Target, an SH3 domain-containing protein from Gammaproteobacteria (possibly a single domain of it): MRPFTELPVTGNVKTLMSVYARKESPSIFSPVARELFVGSQVVVQGAVVGDAVEGNAHWYRIDEDTYIWAGACTQLDPYPAFPENTRTNWMAVVFDVR

Starting antibody Fv, numbered sequentially along each chain: VH: QVQLQQSGPGLVKPSGTLSLTCAVSGASITDEAIVSWVRQSPGRGLEWIGGIDQDGDTYYSPSLKSRVTMSVDQPKNQFSLHLTSVTAADTAVYYCARFDQSNAYWGQGTLVTVSS VL: DIQLTQSPSSLSVSVGDRVTITCRASQAFGPSLAWYQQKPGKAPKLLLYAASKLQSGVPSRFSGSGSGTDFTLTISSLQPEDFATYYCQHEGLAWFFGGGTKVEIK

Predicted structure:
Amino acid sequence: MRPFTELPVTGNVKTLMSVYARKESPSIFSPVARELFVGSQVVVQGAVVGDAVEGNAHWYRIDEDTYIWAGACTQLDPYPAFPENTRTNWMAVVFDVR
Amino acid sequence: QVQLQQSGPGLVKPSGTLSLTCAVSGASITDEAIVSWVRQSPGRGLEWIGGIDQDGDTYYSPSLKSRVTMSVDQPKNQFSLHLTSVTAADTAVYYCARFDQSNAYWGQGTLVTVSS
Amino acid sequence: DIQLTQSPSSLSVSVGDRVTITCRASQAFGPSLAWYQQKPGKAPKLLLYAASKLQSGVPSRFSGSGSGTDFTLTISSLQPEDFATYYCQHEGLAWFFGGGTKVEIK
Repeated sequence: MRPFTELPVTGNVKTLMSVYARKESPSIFSPVARELFVGSQVVVQGAVVGDAVEGNAHWYRIDEDTYIWAGACTQLDPYPAFPENTRTNWMAVVFDVR
Repeated sequence: QVQLQQSGPGLVKPSGTLSLTCAVSGASITDEAIVSWVRQSPGRGLEWIGGIDQDGDTYYSPSLKSRVTMSVDQPKNQFSLHLTSVTAADTAVYYCARFDQSNAYWGQGTLVTVSS
Repeated sequence: DIQLTQSPSSLSVSVGDRVTITCRASQAFGPSLAWYQQKPGKAPKLLLYAASKLQSGVPSRFSGSGSGTDFTLTISSLQPEDFATYYCQHEGLAWFFGGGTKVEIK
């Protein structure tokens, strides 16, 4: 069982910028598993609270053990009810991908 | 090496359509890259018009979105800009560009003049 | 939309001067910021990407720093070929440019 609370969600997001996928925990101090290029499609498998980046502590789990900061991604619809319910995000940068 | 070559008319009548094409050599448009059109006019700096990602999704500047269409011709490895209902305010040098993980490549620029 | 505000809009400087140009974003977007140099009649040339990473072939006198909303381009000792206009740019799905900084000979 993971040492942090996760909300089970599924969905697809696209990266709005290059973002590091962090191994083992949703933290900017966790080892980098890989870098995702801007515009990458990503399957979200869980929503967790992790390290705050610019006041936004929302992270997505994207595979068994890998996390990305949600502020670098398009939003899931509906937006997950993260345990600490922080509303800081990149809403002004979201673009229609149709 | 990667090169971007622009083509298209440099003179467009008011209320007409500005049409430009960018041919890419040395790399595929769809290979982990963003391609864009940017313009530059006197009294304004560089202005992003729109872009296309590797999935073929298009993104347009909010100020131009109602008048702009961009497309990719994958067999020719080219992408195009169409801007409708042009006015004198659309007179500018138009650039195509390609950004990958660590490089940006720009076309040579095309001065497009909107004049009767 | 992200707005990028560059300061100053122009500089009058001498060869050998240290030049500092700032770019301030209206919203935080991490280190996804590029710096371009443009000379008259030429397309922009990428100098730095990801806020601080130097493009291949760019002299080491160019450096960049910053994250969040505040970014800086520094030329440690200006050379004659560095007189140009400099632009910051957000390097995401959408591209947003700063207004430019013209670096001119004093």

The site is mostly strands and loops. At the start, target Lys14 forms salt bridges with heavy-chain Asp53, Asp55 and Asp57. The heavy chain also rests on target Phe37 and Val38, while light-chain Leu93 makes a backbone hydrogen bond with target Leu16.

All structures and binding effects here are computed, not measured in a laboratory. Each candidate is built from, and compared with, the best design so far. Residues given without a chain belong to the target.

## Candidate 1

Might heavy-chain D57W + light-chain F29L be expected to bind more poorly?

Prediction: Yes, and both mutations are dropped. Heavy-chain Asp57 pairs with Lys14, and light-chain Phe29 grazes Met17, but the mutant has no reliable pose to compare. Removing a charged partner of Lys14 is a plausible cause.

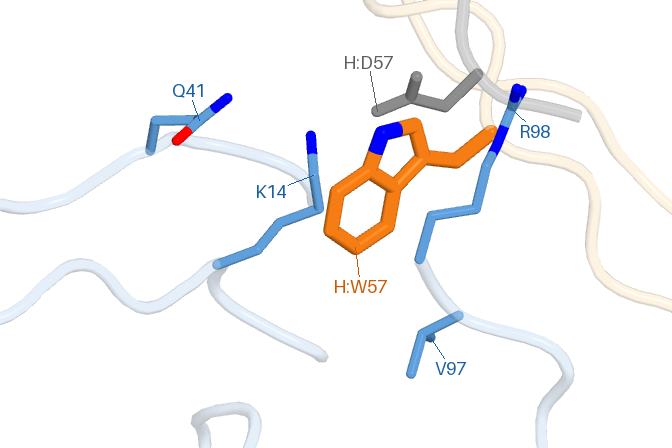
Heavy-chain D57W near Lys14 and Gln41, with the old side chain gray, the new one orange and target residues blue. Here and below, any dashes link polar atoms that lie close in one sampled model; some don't hold up in repeat predictions, and the text doesn't count them.

## Candidate 2

Does heavy-chain Q101R + light-chain S32N reduce affinity?

Prediction: No, it raises it, and both are kept. Light-chain Ser32 only brushes Met17 and Ser18, whereas the longer asparagine hydrogen-bonds to the Ser18 backbone and meets Arg98. Heavy-chain Arg101 lies against Phe37, as the glutamine does. Elsewhere, heavy-chain Gln54 gains a hydrogen bond to the Val38 backbone. Either mutation could be responsible.

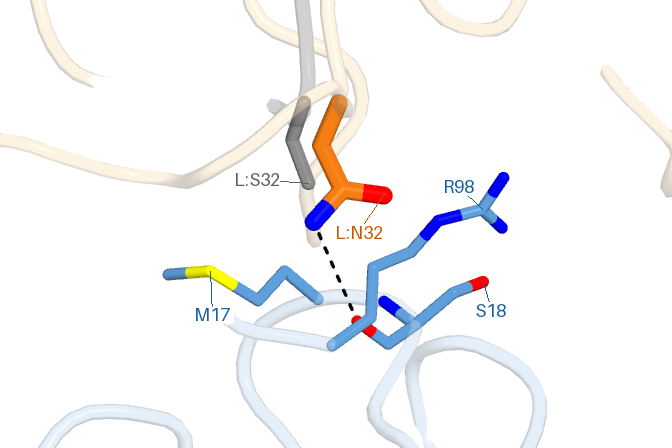
Light-chain S32N with Met17, Ser18 and Arg98.

## Candidate 3

Heavy-chain F99W + light-chain G30L + P31T: good idea or bad idea for binding?

Prediction: Good idea; affinity rises, and all three carry forward. Light-chain Leu30 supplies a hydrophobic side chain where glycine has none, and settles against Trp69. That may be the benefit, since heavy-chain Trp99 has less contact with Phe37 than the phenylalanine, and light-chain Thr31 gives up the proline's contact with Arg98.

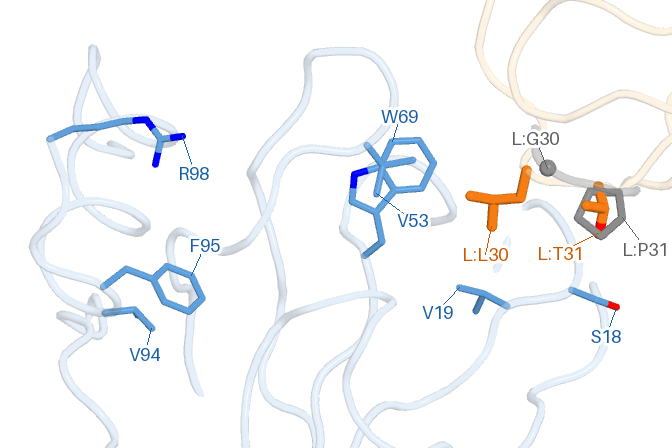
Light-chain G30L + P31T with Val19, Trp69 and Arg98.

## Candidate 4

What would you expect heavy-chain E32Q + D100G + light-chain L30Q to do to binding strength?

Prediction: Probably weaken it, so none is kept. Both heavy-chain positions meet Phe37 much as before. Light-chain Gln30, however, loses the leucine's packing on Trp69 and only skims Val19, Ile28 and Val53. A polar amide likely suits this hydrophobic patch poorly, although the other mutations may contribute.

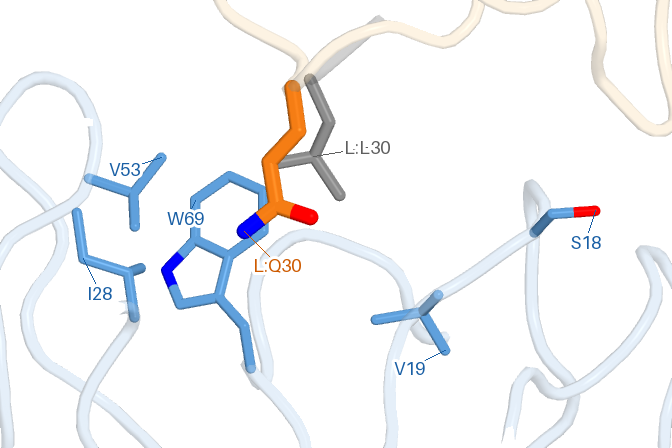
Light-chain L30Q with Val19, Ile28, Val53 and Trp69.

## Candidate 5

Consider heavy-chain W99R + R101E. Does it raise, lower or preserve binding?

Prediction: It lowers it, and the pair is discarded. In the best design so far, heavy-chain Arg101 now forms a salt bridge with Glu35. Glutamate still touches Phe37 but puts like charges together, probably turning attraction into repulsion. Heavy-chain position 99 hardly reaches Phe37 with either side chain.

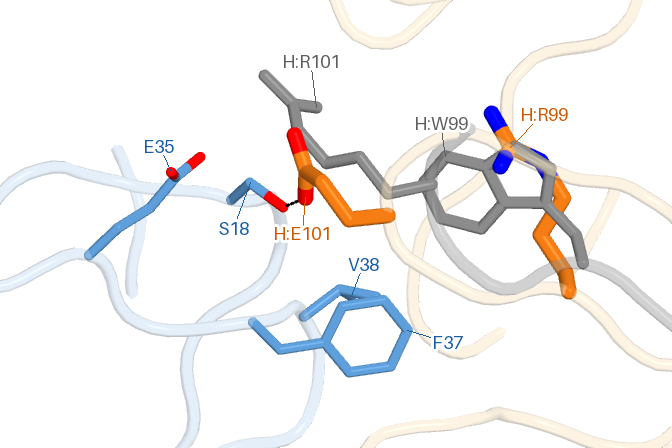
Heavy-chain W99R + R101E with Glu35 and Phe37.

## Candidate 6

True or false: heavy-chain R101A + light-chain T31F changes binding very little.

Prediction: False; binding deteriorates, and neither stays. Heavy-chain Ala101 retains contact with Phe37 but cannot pair with Glu35. Light-chain Phe31 reaches Ser18 and Tyr20, where threonine makes no lasting contact. The new packing may not repay the lost salt bridge, or may itself be unhelpful.

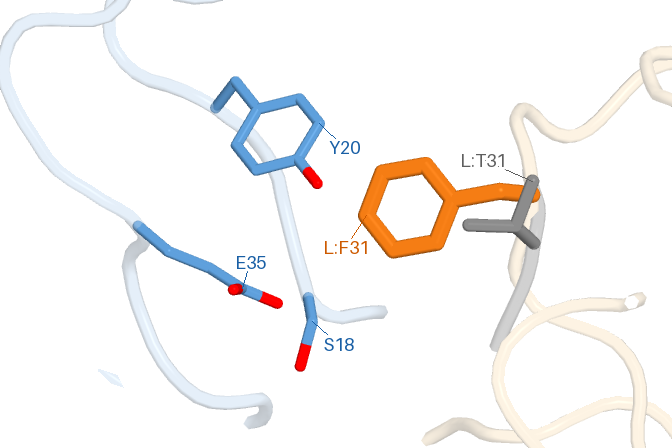
Light-chain T31F with Ser18, Tyr20 and Glu35.

## Candidate 7

Might heavy-chain D57T + D100N + light-chain L30I be expected to bind less well?

Prediction: Yes, so the set is rejected. Heavy-chain Thr57 loses the aspartate's salt bridge with Lys14, the likeliest cost, even though heavy-chain Lys65 gains one with Asp96. Light-chain Ile30 keeps Trp69 and adds Val53, while heavy-chain position 100 stays at the fringe of Phe37.

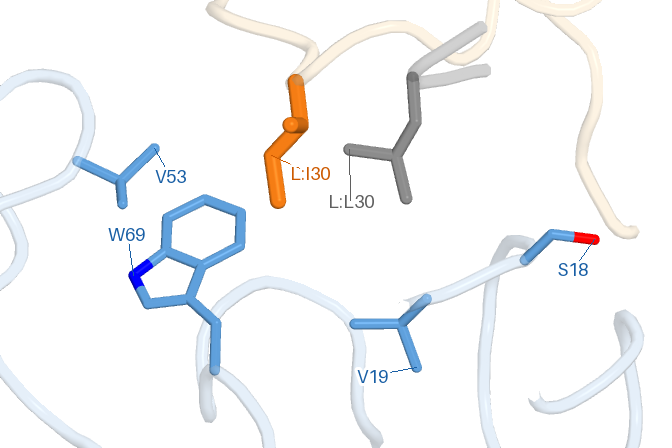
Light-chain L30I with Val19, Val53 and Trp69.

## Candidate 8

Does light-chain N32D reduce affinity for the target?

Prediction: Yes, and the asparagine stays. Aspartate has nearly the same shape, yet loses the hydrogen bond to the Ser18 backbone and most of the contact with Met17. This suggests that the amide's ability to donate a hydrogen bond matters. A negative charge near Glu35 may also hurt.

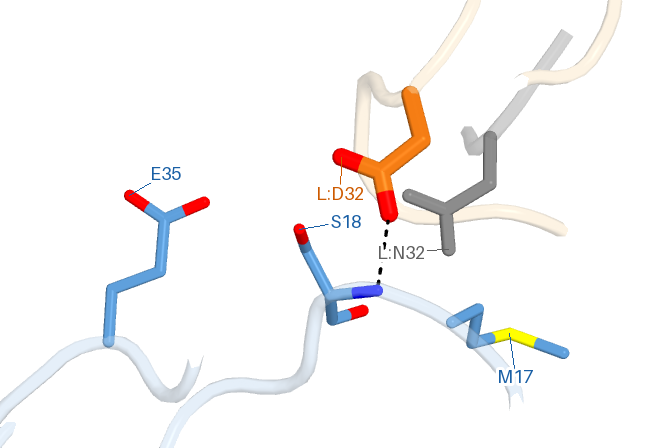
Light-chain N32D with Met17, Ser18 and Glu35.

## Candidate 9

Is light-chain L93I a good or a bad idea for binding?

Prediction: A good one; affinity rises, and it is adopted. Isoleucine keeps the backbone hydrogen bond with Leu16 and the packing on Leu16 and Val38, while letting go of Lys14 and Gly39. Light-chain Leu30 gains contact with Met17, and light-chain Asn32 with Ser18. Branching closer to the backbone may seat the neighboring loops better.

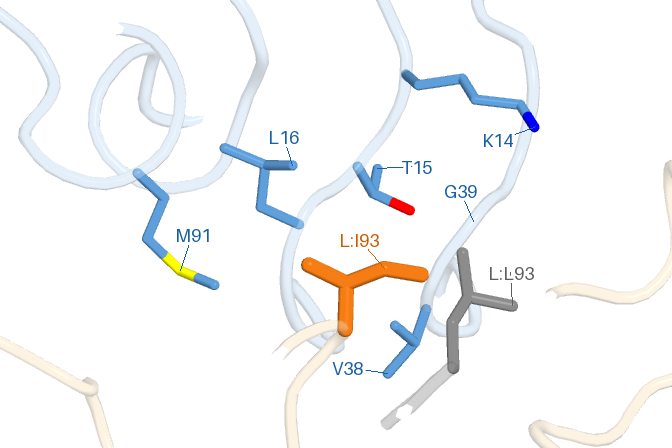
Light-chain L93I with Lys14, Leu16, Val38 and Gly39.

## Candidate 10

What, if anything, should light-chain A94I + F96Y do to binding?

Prediction: Probably weaken it, so both are set aside. The original residues both lie against Phe95, but neither replacement holds a stable target contact. The binder shifts, and heavy-chain Ile34 comes off Phe37. The added bulk may disturb how the Fv sits.

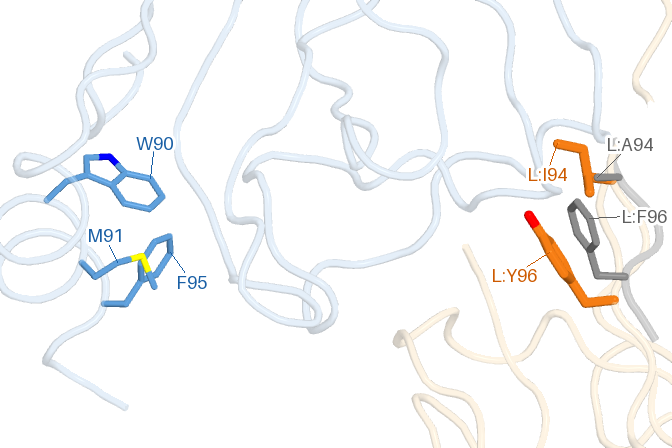
Light-chain A94I + F96Y with Trp90, Met91 and Phe95.

## Candidate 11

Does heavy-chain E32G + D55G raise, lower or preserve binding?

Prediction: It lowers it, and neither is retained. The glycines give up heavy-chain Asp55's salt bridge with Lys14 and most of heavy-chain Glu32's contact with Phe37. The pose moves, pulling light-chain Leu30 off Met17 and Val19. Lost contacts and more flexible loops could both play a part.

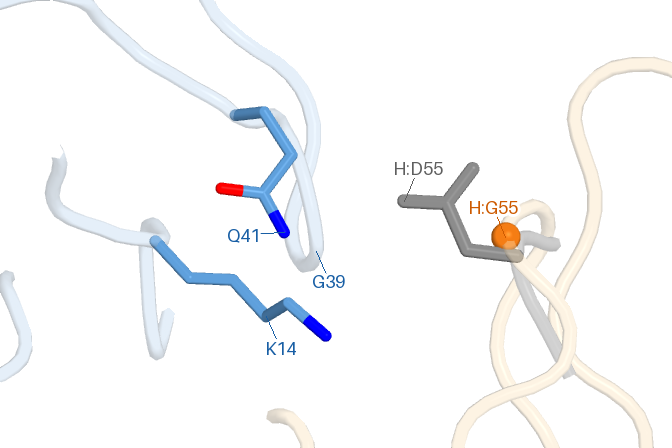
Heavy-chain D55G with Lys14, Gly39 and Gln41.

## Candidate 12

True or false: light-chain N32F leaves binding almost unchanged.

Prediction: False; binding worsens, so asparagine remains. The ring lies against Ser18, Tyr20 and Glu35, but cannot form the hydrogen bond to the Ser18 backbone. Light-chain Leu30 also loses Met17 and Val19. As with aspartate, the result points to the value of a well-placed donor here.

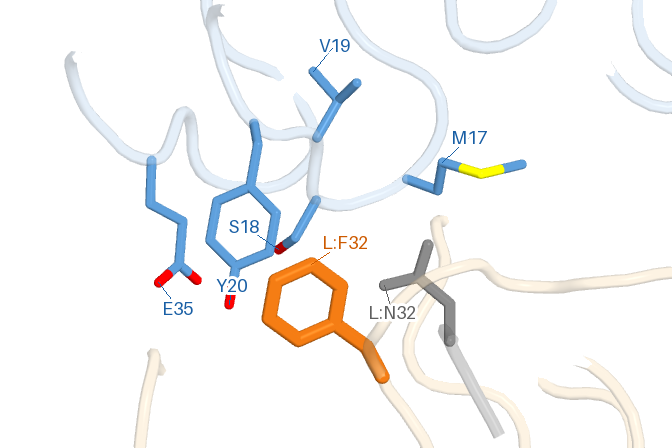
Light-chain N32F with Ser18, Tyr20 and Glu35.

## Candidate 13

Might light-chain F29I be expected to bind more weakly?

Prediction: No; it should bind better, and it is kept. The phenylalanine now rests on Trp90, whereas the smaller isoleucine packs against Met17. Contacts with Phe95 and Val97 disappear elsewhere, which suggests that a snug fit around Met17 matters more than touching the target's C-terminal stretch.

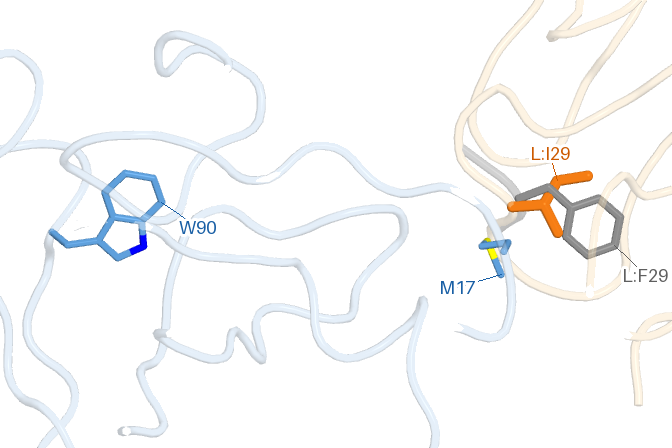
Light-chain F29I with Met17 and Trp90.

## Candidate 14

Does heavy-chain W99R + S102K + light-chain A94S reduce affinity?

Prediction: No, it stays about the same, and the best design so far stands. Heavy-chain position 99 just grazes Phe37 either way, and the other two have no consistent target contact before or after. Tolerance of W99R here suggests that R101E drives the loss in candidate 5.

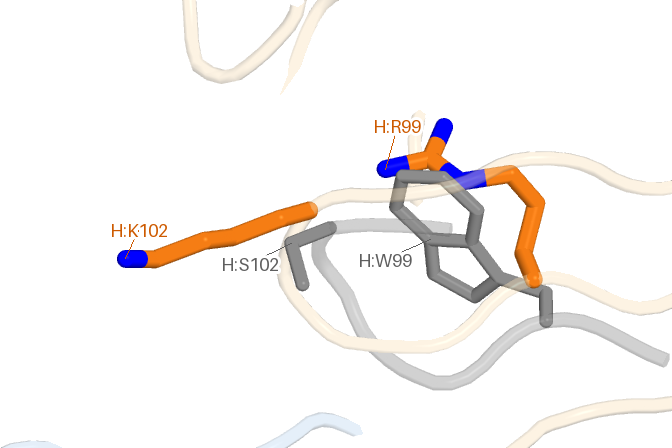
Heavy-chain W99R + S102K, with no target residue near enough to draw.

## Candidate 15

Heavy-chain I34L: good or bad for binding?

Prediction: Neither, really; binding holds steady, and isoleucine stays. Leucine keeps the contact with Val38 but loses Phe37. Other heavy-chain residues cover that ring, which may explain the tolerance.

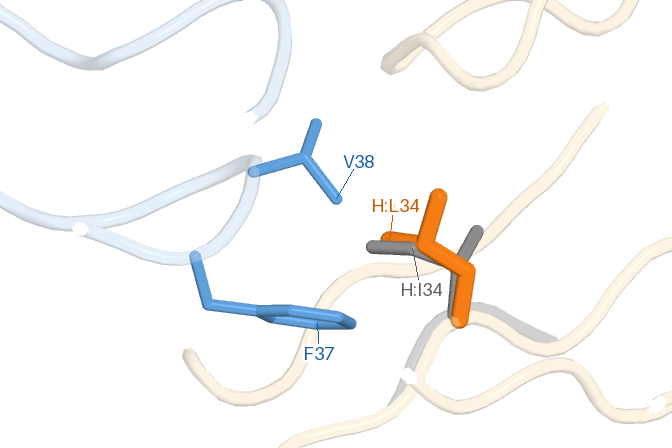
Heavy-chain I34L with Phe37 and Val38.

## What the predictions favor

The best design is candidate 13, carrying heavy-chain F99W + Q101R and light-chain F29I + G30L + P31T + S32N + L93I. It has a confidently modelled interface and is predicted to bind far better than the starting Fv.

Its sequence: VH: QVQLQQSGPGLVKPSGTLSLTCAVSGASITDEAIVSWVRQSPGRGLEWIGGIDQDGDTYYSPSLKSRVTMSVDQPKNQFSLHLTSVTAADTAVYYCARWDRSNAYWGQGTLVTVSS VL: DIQLTQSPSSLSVSVGDRVTITCRASQAILTNLAWYQQKPGKAPKLLLYAASKLQSGVPSRFSGSGSGTDFTLTISSLQPEDFATYYCQHEGIAWFFGGGTKVEIK

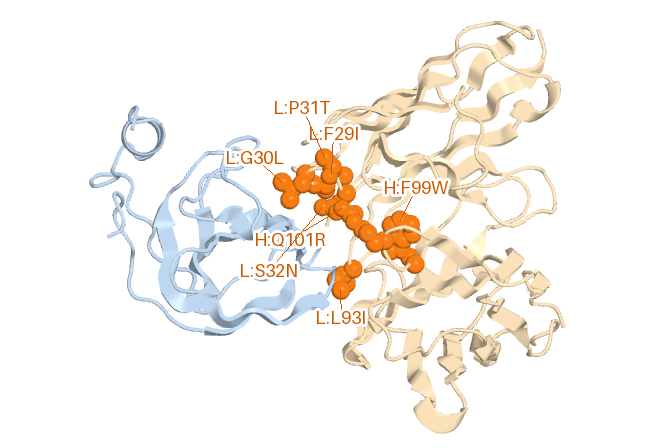
The final complex, with the target pale blue, the binder pale orange and the mutated side chains as orange spheres.

The predictions favor complementary charges: heavy-chain Asp53, Asp55 and Asp57 around Lys14, and heavy-chain Arg101 beside Glu35. They favor aliphatic side chains on the hydrophobic patches, with light-chain Ile29 on Met17, light-chain Leu30 on Met17, Val19 and Trp69, light-chain Ile93 on Leu16 and Val38, and heavy-chain isoleucine or leucine at position 34 on Val38. The target's exposed backbone takes hydrogen bonds from light-chain Asn32 at Ser18, light-chain Ile93 at Leu16 and heavy-chain Gln54 at Val38.

The clearest thing to avoid is replacing light-chain Asn32 with an acidic or aromatic residue. Evidence from combined mutations also argues against removing the partners of Lys14 or Glu35, making light-chain position 30 polar, or enlarging light-chain positions 94 and 96 together.